A leucine at the end of a helix, just where the chain turns into a loop, gives this site a hydrophobic landmark. It belongs to our target, a DUF721 domain-containing protein from Gammaproteobacteria, and the binder is a 121-residue nanobody. All structures here are modeled, so every effect on binding is a prediction rather than a measurement.

Target: MKHISEVLKNNLSNFKNISESLDKKTIILKSLKKNMGDLGQHITAAYLEKNNTLIIESINSEASSRIRFEELRIKKICEQLGFVPKKIKCLVKQGY

Starting nanobody: QVQLQESGGGLVQAGGSLRLSCAASRSLSGVNFTNWYRQPPGMQRELVATIVNLGTTVYADSVKGRFTISRDRARNTVYLQMNSLKPEDTGVYYCNAQSRNLRTGEVYDYWGQGTQVTVSS

Modelled complex:
């Protein structure tokens, strides 16, 4: 069983890489919007940068300030998604 | 170790509906994602739908609005409701569960054997 499982894992490696890349951006944003109550409606984007910083963009500075106070809640959501960001950075989307 | 078994596939006319089931041998509470993939004849396996442990769902653009992923925690079962089926939905559908070790970053995959869905015109 171990040998068969290992062979199947290796043969499917390309599918895993493609799947993981495609799903994470959408899952992060939708999970934050779903699990942060009314504040989630004010989140316009969420994504990881290469230095493992989670960027959260919001509609205005008031929403951005409120999101900063929710860091522990955001980290718990990320843990359920299978990662832990080193840093969370809250930005206001340009043009609001 | 988690064992996954798909069921509910079959032959259906275009415009029809099928519901796929993925029964897990134990609770999926320690799993980050449960997914449905499909493999059309002679093509690469592609992600169709995802449900995360928190309940968030995500769909491929090609099935959005027609397919719904859901789960029954008490039965350790994840479903894929497929409506308005098209011939291009034909393929082998696989259930997949993923868990990530937060300390090591290792991904653990569990796959079912697949169930055939054939949509005739």
């Amino acid at each position: 069983m171990k040998h068969i499982s290992e062979v199947l894992k290796n043969n499917l490696s390309n599918f895993k890489n493609i799947s993981e890349s495609l799903d994470k951006k959408t899952i992060i944003l939708k999970s934050l919007k779903k699990n942060m109550g009314d504040l989630g409606q004010h989140i316009t984007a969420a994504y990881l940068e290469k230095n493992n910083t989670l960027i959260i963009e919001s509609i205005n500075s008031e929403a951005s300030s409120r999101i900063r106070f929710e860091e522990l809640r955001i980290k718990k959501i990320c843990e359920q998604l299978g990662f832990v960001p080193k840093k969370i950075k809250c930005l206001v989307k340009q043009g609001y | 170790q988690v064992q996954l078994q798909e069921s509910g596939g079959g032959l259906v006319q275009a415009g029809g509906s099928l519901r796929l089931s993925c029964a897990a041998s134990r609770s999926l509470s320690g799993v980050n994602f449960t997914n449905w993939y499909r493999q059309p004849p002679g093509m690469q396996r592609e992600l169709v739908a995802t449900i995360v442990n928190l309940g968030t769902t995500v769909y491929a653009d090609s099935v959005k609005g027609r397919f719904t992923i859901s789960r029954d925690r008490a039965r350790n079962t994840v479903y894929l409701q497929m409506n308005s089926l098209k011939p291009e939905d034909t393929g082998v559908y696989y259930c997949n569960a993923q868990s990530r070790n937060l300390r090591t970053g290792e991904v653990y995959d569990y796959w079912g054997q697949g169930t055939q869905v054939t949509v005739s015109s």

Numbering is sequential along each chain, with no antibody scheme applied. At the start, that leucine, target L81, meets binder N32 and F33 in CDR1 and V52 in CDR2. Each round changes the baseline, the best design so far.

## Round 1: L54P/S99R

The L54P/S99R variant is predicted to bind more weakly than the baseline. In CDR2, L54 lies against target I77 and Q80, while S99 in CDR3 has no stable contact. The variant cannot be placed reliably on the target, and we cannot separate the two changes.

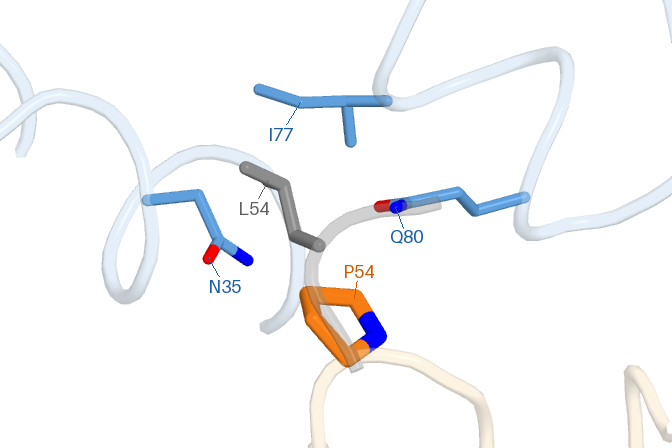
L54P near target N35, I77 and Q80, with the old side chain gray, the new one orange and target residues blue. Throughout, dashed lines are the polar contacts of just the one model drawn; the text follows the consensus of the predictions, so the two can differ.

## Round 2: V52T/Q98L

V52T/Q98L increases predicted affinity and becomes the baseline. In CDR2, threonine keeps valine's contact with target L81 but gives up I27. In CDR3, Q98 has no lasting partner, whereas leucine reaches target F15 and I18, a natural hydrophobic match. The binder also shifts, bringing its L54 onto target L81 and its V107 onto F15. Neither change can take sole credit.

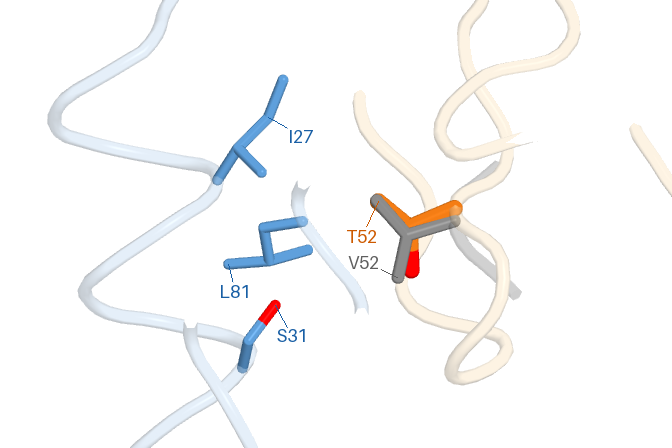
V52T beside target I27, S31 and L81.

## Round 3: N35F

Modeled engagement of the target drops sharply with N35F. Binder N35, in CDR1, only grazes target L22, and the variant has no dependable binding mode. The ring may be too bulky, or the asparagine's polar group may support the nanobody's own structure.

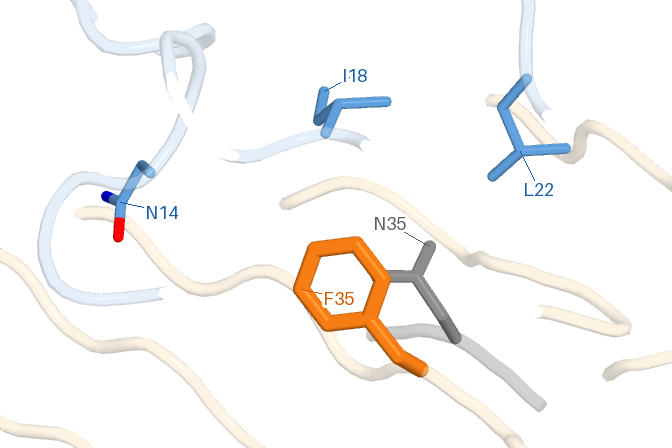
N35F with target N14, I18 and L22.

## Round 4: N35V/L54Q

The N35V/L54Q variant is expected to bind much more weakly, and its placement is uncertain. Polar glutamine replaces a leucine that rests on target I77, Q80 and L81, while valine replaces the asparagine near target L22. Either could be responsible, though both variants lacking N35 fare badly.

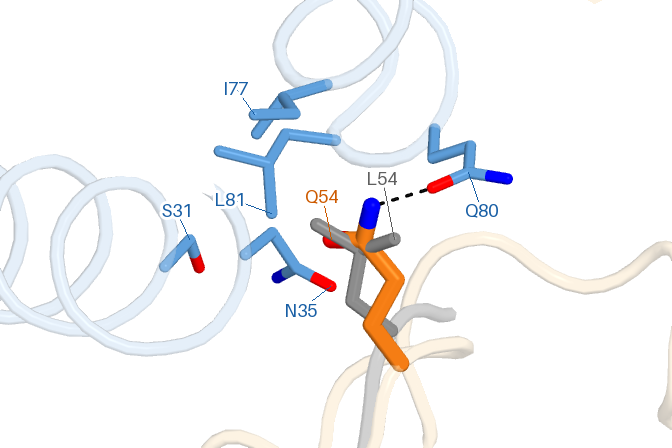
L54Q among target S31, N35, I77, Q80 and L81.

## Round 5: L102G

L102G greatly decreases computed affinity. This CDR3 leucine covers target E79 and the loop residues G82, F83 and V84, whereas glycine merely brushes the loop. Removing the side chain probably sacrifices buried hydrophobic surface and may loosen CDR3.

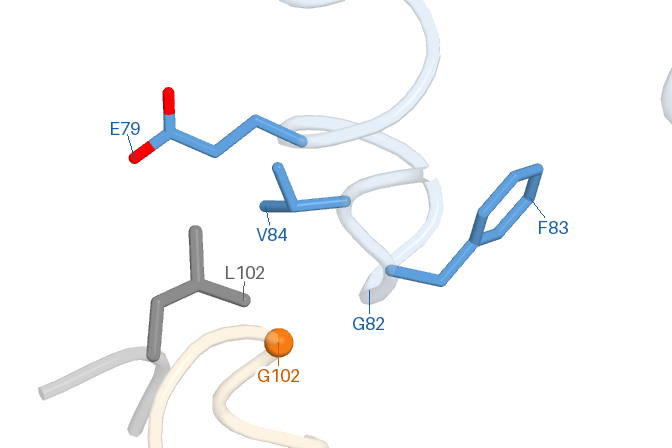
L102G opposite target E79, G82, F83 and V84.

## Round 6: Y108P

Predicted engagement wanes with Y108P. Neither residue at this CDR3 position holds a steady target contact, but the binder moves and its L98 loses target F15. Proline restricts the backbone, so the harm is probably indirect, through loop shape.

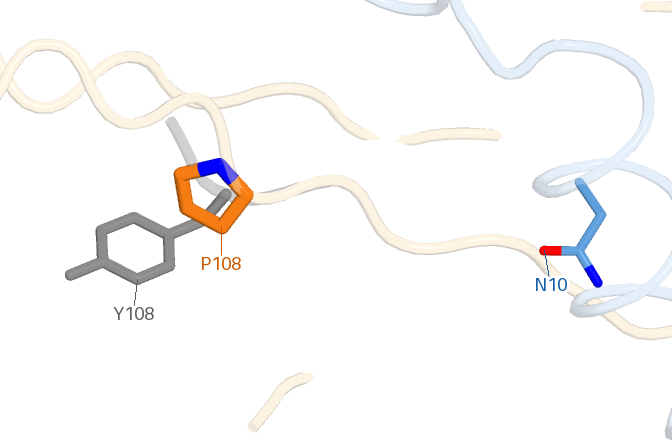
Y108P near target N10.

## Round 7: L54P

The L54P variant is predicted to bind more tightly and is carried forward. Proline retains leucine's contacts with target I77, Q80 and L81, adds S31, and forms a backbone hydrogen bond to target N35. Its compact ring may hold CDR2 in a shape that fits between these helices.

CDR1 adjusts too. Binder N32 leaves target G82, gaining F15 and a hydrogen bond to the E79 backbone, while binder F33 trades target I27 and L81 for I18. Round 1 included the same proline, but with S99R and without V52T/Q98L, so context evidently matters.

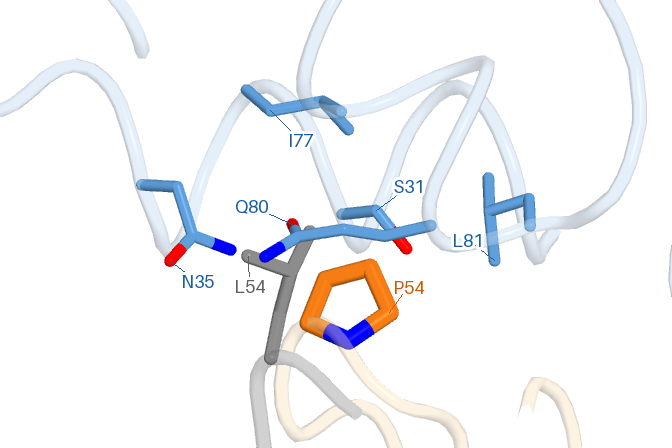
L54P among target S31, N35, I77, Q80 and L81.

## Round 8: S99R

S99R leaves computed affinity essentially unaltered, so serine stays. S99 only skims target F15, and arginine finds no lasting partner. A charge with nothing to pair with appears to contribute little.

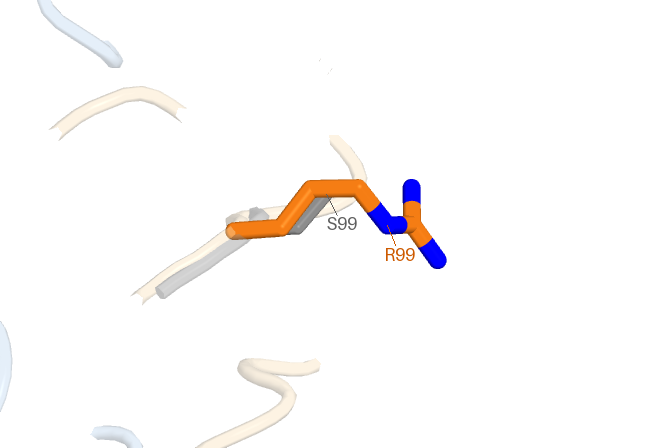
S99R, with no target residue close enough to draw.

## Round 9: S99H

Modeled engagement persists about unchanged with S99H, and the baseline stands. Histidine also gives up the faint touch on target F15 without replacing it, suggesting that this side chain lies outside the working interface.

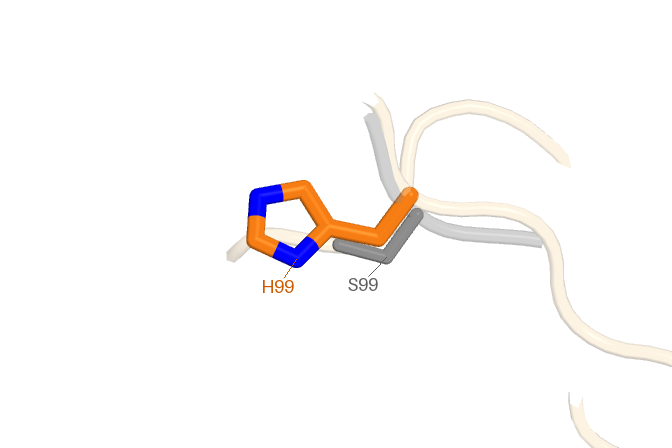
S99H, with no target residue near enough to show.

## Round 10: P54S/Y108F

The P54S/Y108F variant is expected to bind more weakly. Serine lacks proline's close packing and hydrogen bond, and only brushes target S31, K34, N35 and Q80. Phenylalanine loses tyrosine's slight contact with target L8 and N11, while binder F33 regains target L81. The losses at position 54 are the likelier cause, although they are not isolated here.

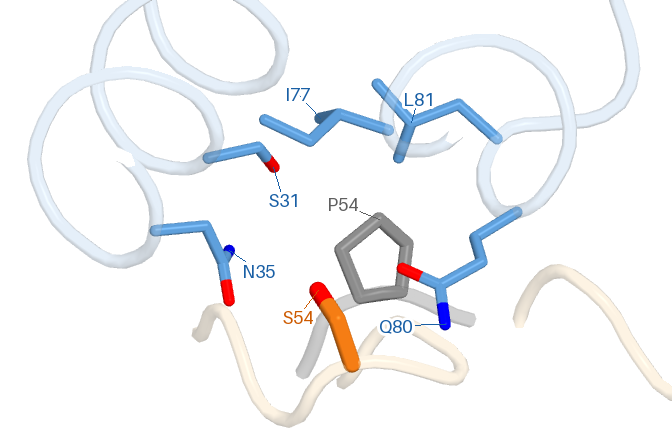
P54S with target S31, N35, I77, Q80 and L81.

## Round 11: T52V

T52V sharply lowers predicted affinity. In the baseline, T52 now contacts both target I27 and L81, but restoring valine leaves no trustworthy bound arrangement. The two residues are similar in size, so the hydroxyl may matter now that L98 and P54 are present. The contacts do not show how.

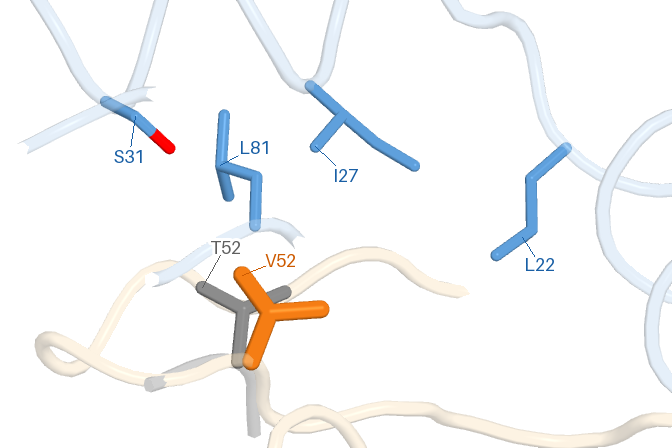
T52V with target L22, I27, S31 and L81.

## Round 12: Y108W

Computed engagement holds about steady with Y108W, which is not kept. Tyrosine lightly touches target L8 and N11, and tryptophan only N11. At this edge of the interface, a larger ring seems to find nothing more to bury.

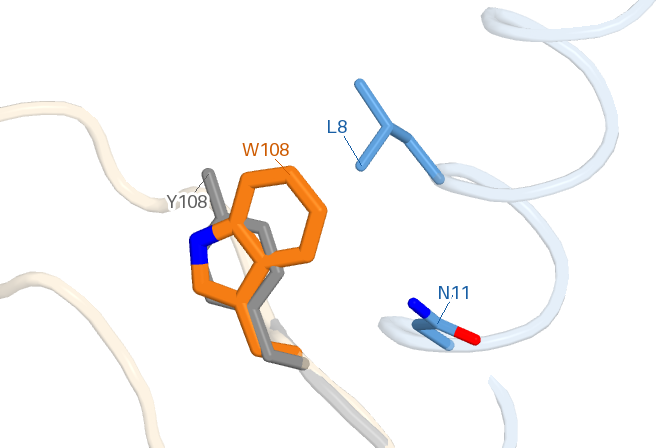
Y108W near target L8 and N11.

## Round 13: G55F

The G55F variant is predicted to bind far more weakly. G55, in CDR2, just reaches target K34, and with phenylalanine the model cannot settle on a placement. Glycine may permit a backbone turn, or a close approach, that a bulky residue prevents.

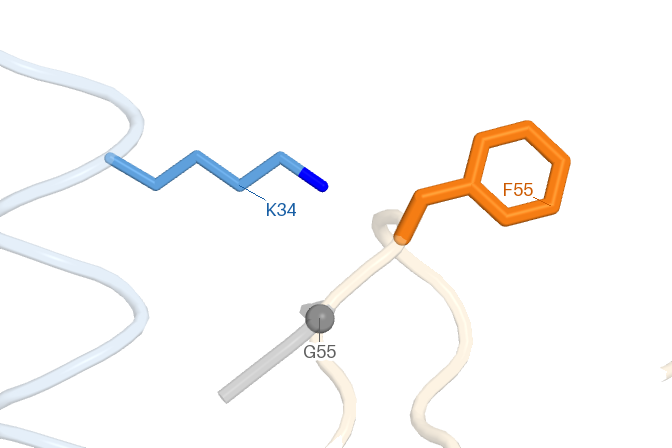
G55F next to target K34.

## Round 14: L102I

L102I makes no clear difference to expected affinity, so leucine remains. Isoleucine keeps target E79 and V84 while letting go of G82 and F83. Similar hydrophobic bulk apparently suffices despite the different branching.

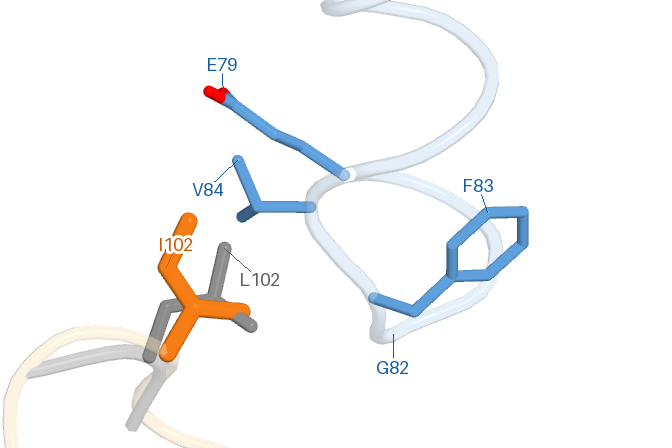
L102I against target E79, G82, F83 and V84.

## Round 15: T52L

Modeled engagement weakens with T52L. Leucine contacts target I27 and L81 just as threonine does, but binder V58 loses target I27 and binder L98 loses I18. Extra bulk may displace these neighbors, and leucine, like valine, lacks the hydroxyl.

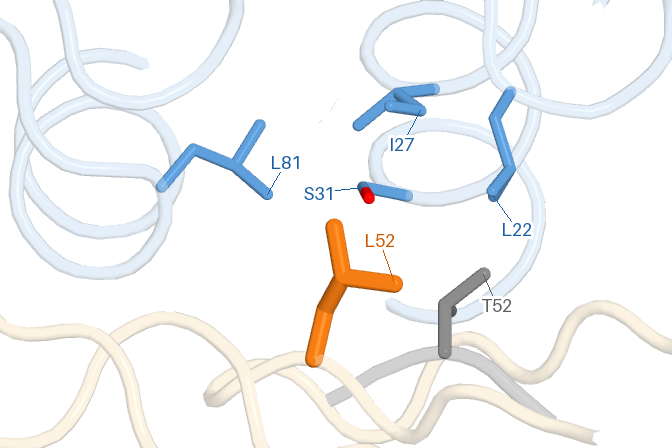
T52L with target L22, I27, S31 and L81.

## Round 16: T57S

The T57S variant and the baseline are predicted to bind about equally, and T57 is retained. This CDR2 threonine makes only glancing contact with target K30, and serine makes none that lasts. The missing methyl group seems unimportant.

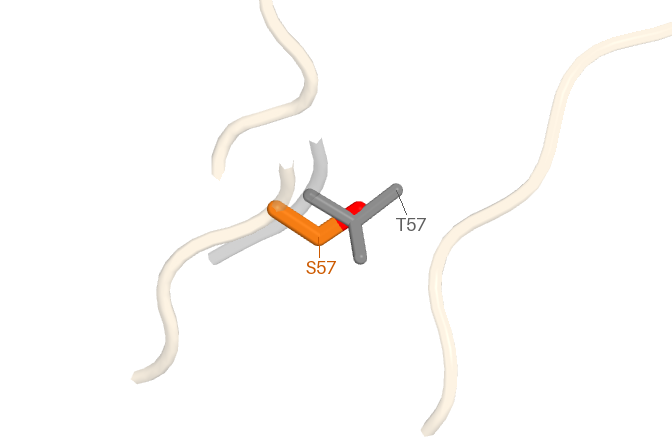
T57S, with no target residue within drawing range.

## Round 17: N32D

N32D strongly decreases computed affinity and leaves the binding mode unresolved. Binder N32 sits against target F15 and L81 and hydrogen-bonds to the backbone of E79 and Q80. Its amide can donate to backbone carbonyls, whereas aspartate cannot. A negative charge is probably also unwelcome at this helix end, close to target E79.

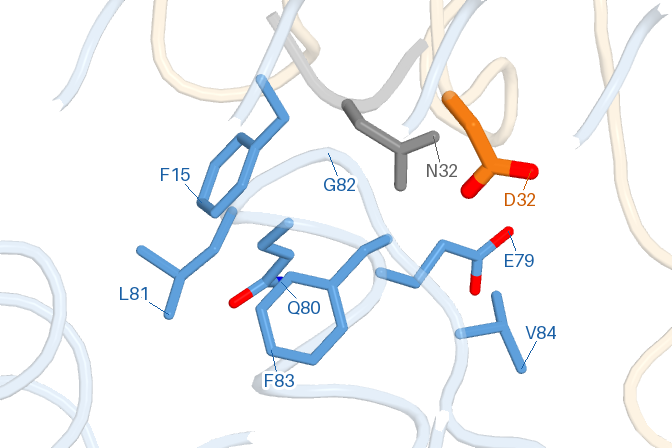
N32D with target F15, E79, Q80, L81 and the adjoining loop.

## Round 18: L102A

Predicted engagement falls with L102A. Leucine's spread across target E79, G82, F83 and V84 shrinks to a light touch on E79, and binder N32 loses target L81. Together with the glycine and isoleucine results, this suggests that the position needs a sizable hydrophobic side chain.

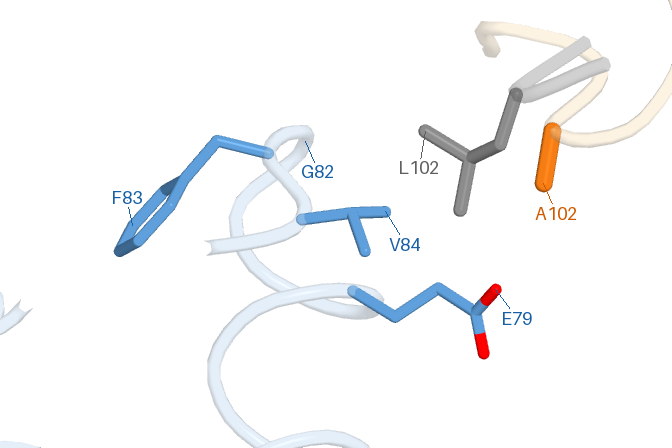
L102A facing target E79, G82, F83 and V84.

## Round 19: V107D

The V107D variant is predicted to bind much more tightly and becomes the baseline. In CDR3, valine contacts target N11, L12 and F15, with a backbone hydrogen bond to N11, and aspartate keeps only F15. Binder N32 also loses target L81, and binder L102 loses F83. These contacts do not explain the gain. A negative charge might suit this lysine-rich target, but D107 shows no salt bridge.

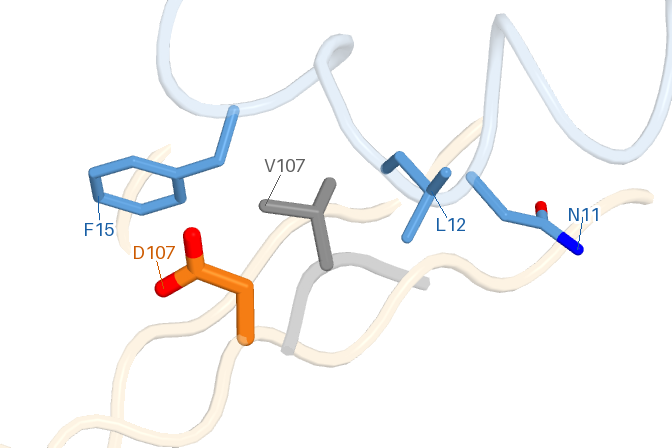
V107D beside target N11, L12 and F15.

## What the target asks of a binder

The best design overall carries V52T/L54P/Q98L/V107D. It is predicted to bind far better than the start, and its interface is modeled with confidence.

Final nanobody: QVQLQESGGGLVQAGGSLRLSCAASRSLSGVNFTNWYRQPPGMQRELVATITNPGTTVYADSVKGRFTISRDRARNTVYLQMNSLKPEDTGVYYCNALSRNLRTGEDYDYWGQGTQVTVSS

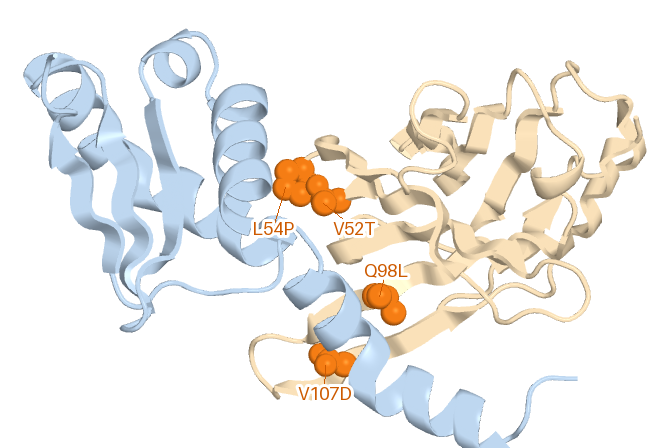
The final complex, with the target pale blue, the binder pale orange and side chains that differ from the start as orange spheres.

The predictions favor covering two hydrophobic regions. Around target F15, I18 and L22, the binder supplies F33, L47 and L98, although none is tested alone. Around target I77 and L81, a small threonine at binder position 52 and a rigid proline at 54 do best in this background.

At the nearby helix end and loop, the models favor a neutral hydrogen-bond donor at binder position 32 and leucine or isoleucine at 102. They also prefer aspartate to valine at 107, for reasons that remain unclear. Binder positions 57 and 99 tolerate the replacements tried alone, and 108 accepts tryptophan.

The predictions argue against a negative charge at binder position 32, valine or leucine at 52 in the later background, small residues at 102, and proline at 108. They also favor leaving binder N35 and G55 alone: both hardly meet the target, yet phenylalanine at either carries a large predicted cost.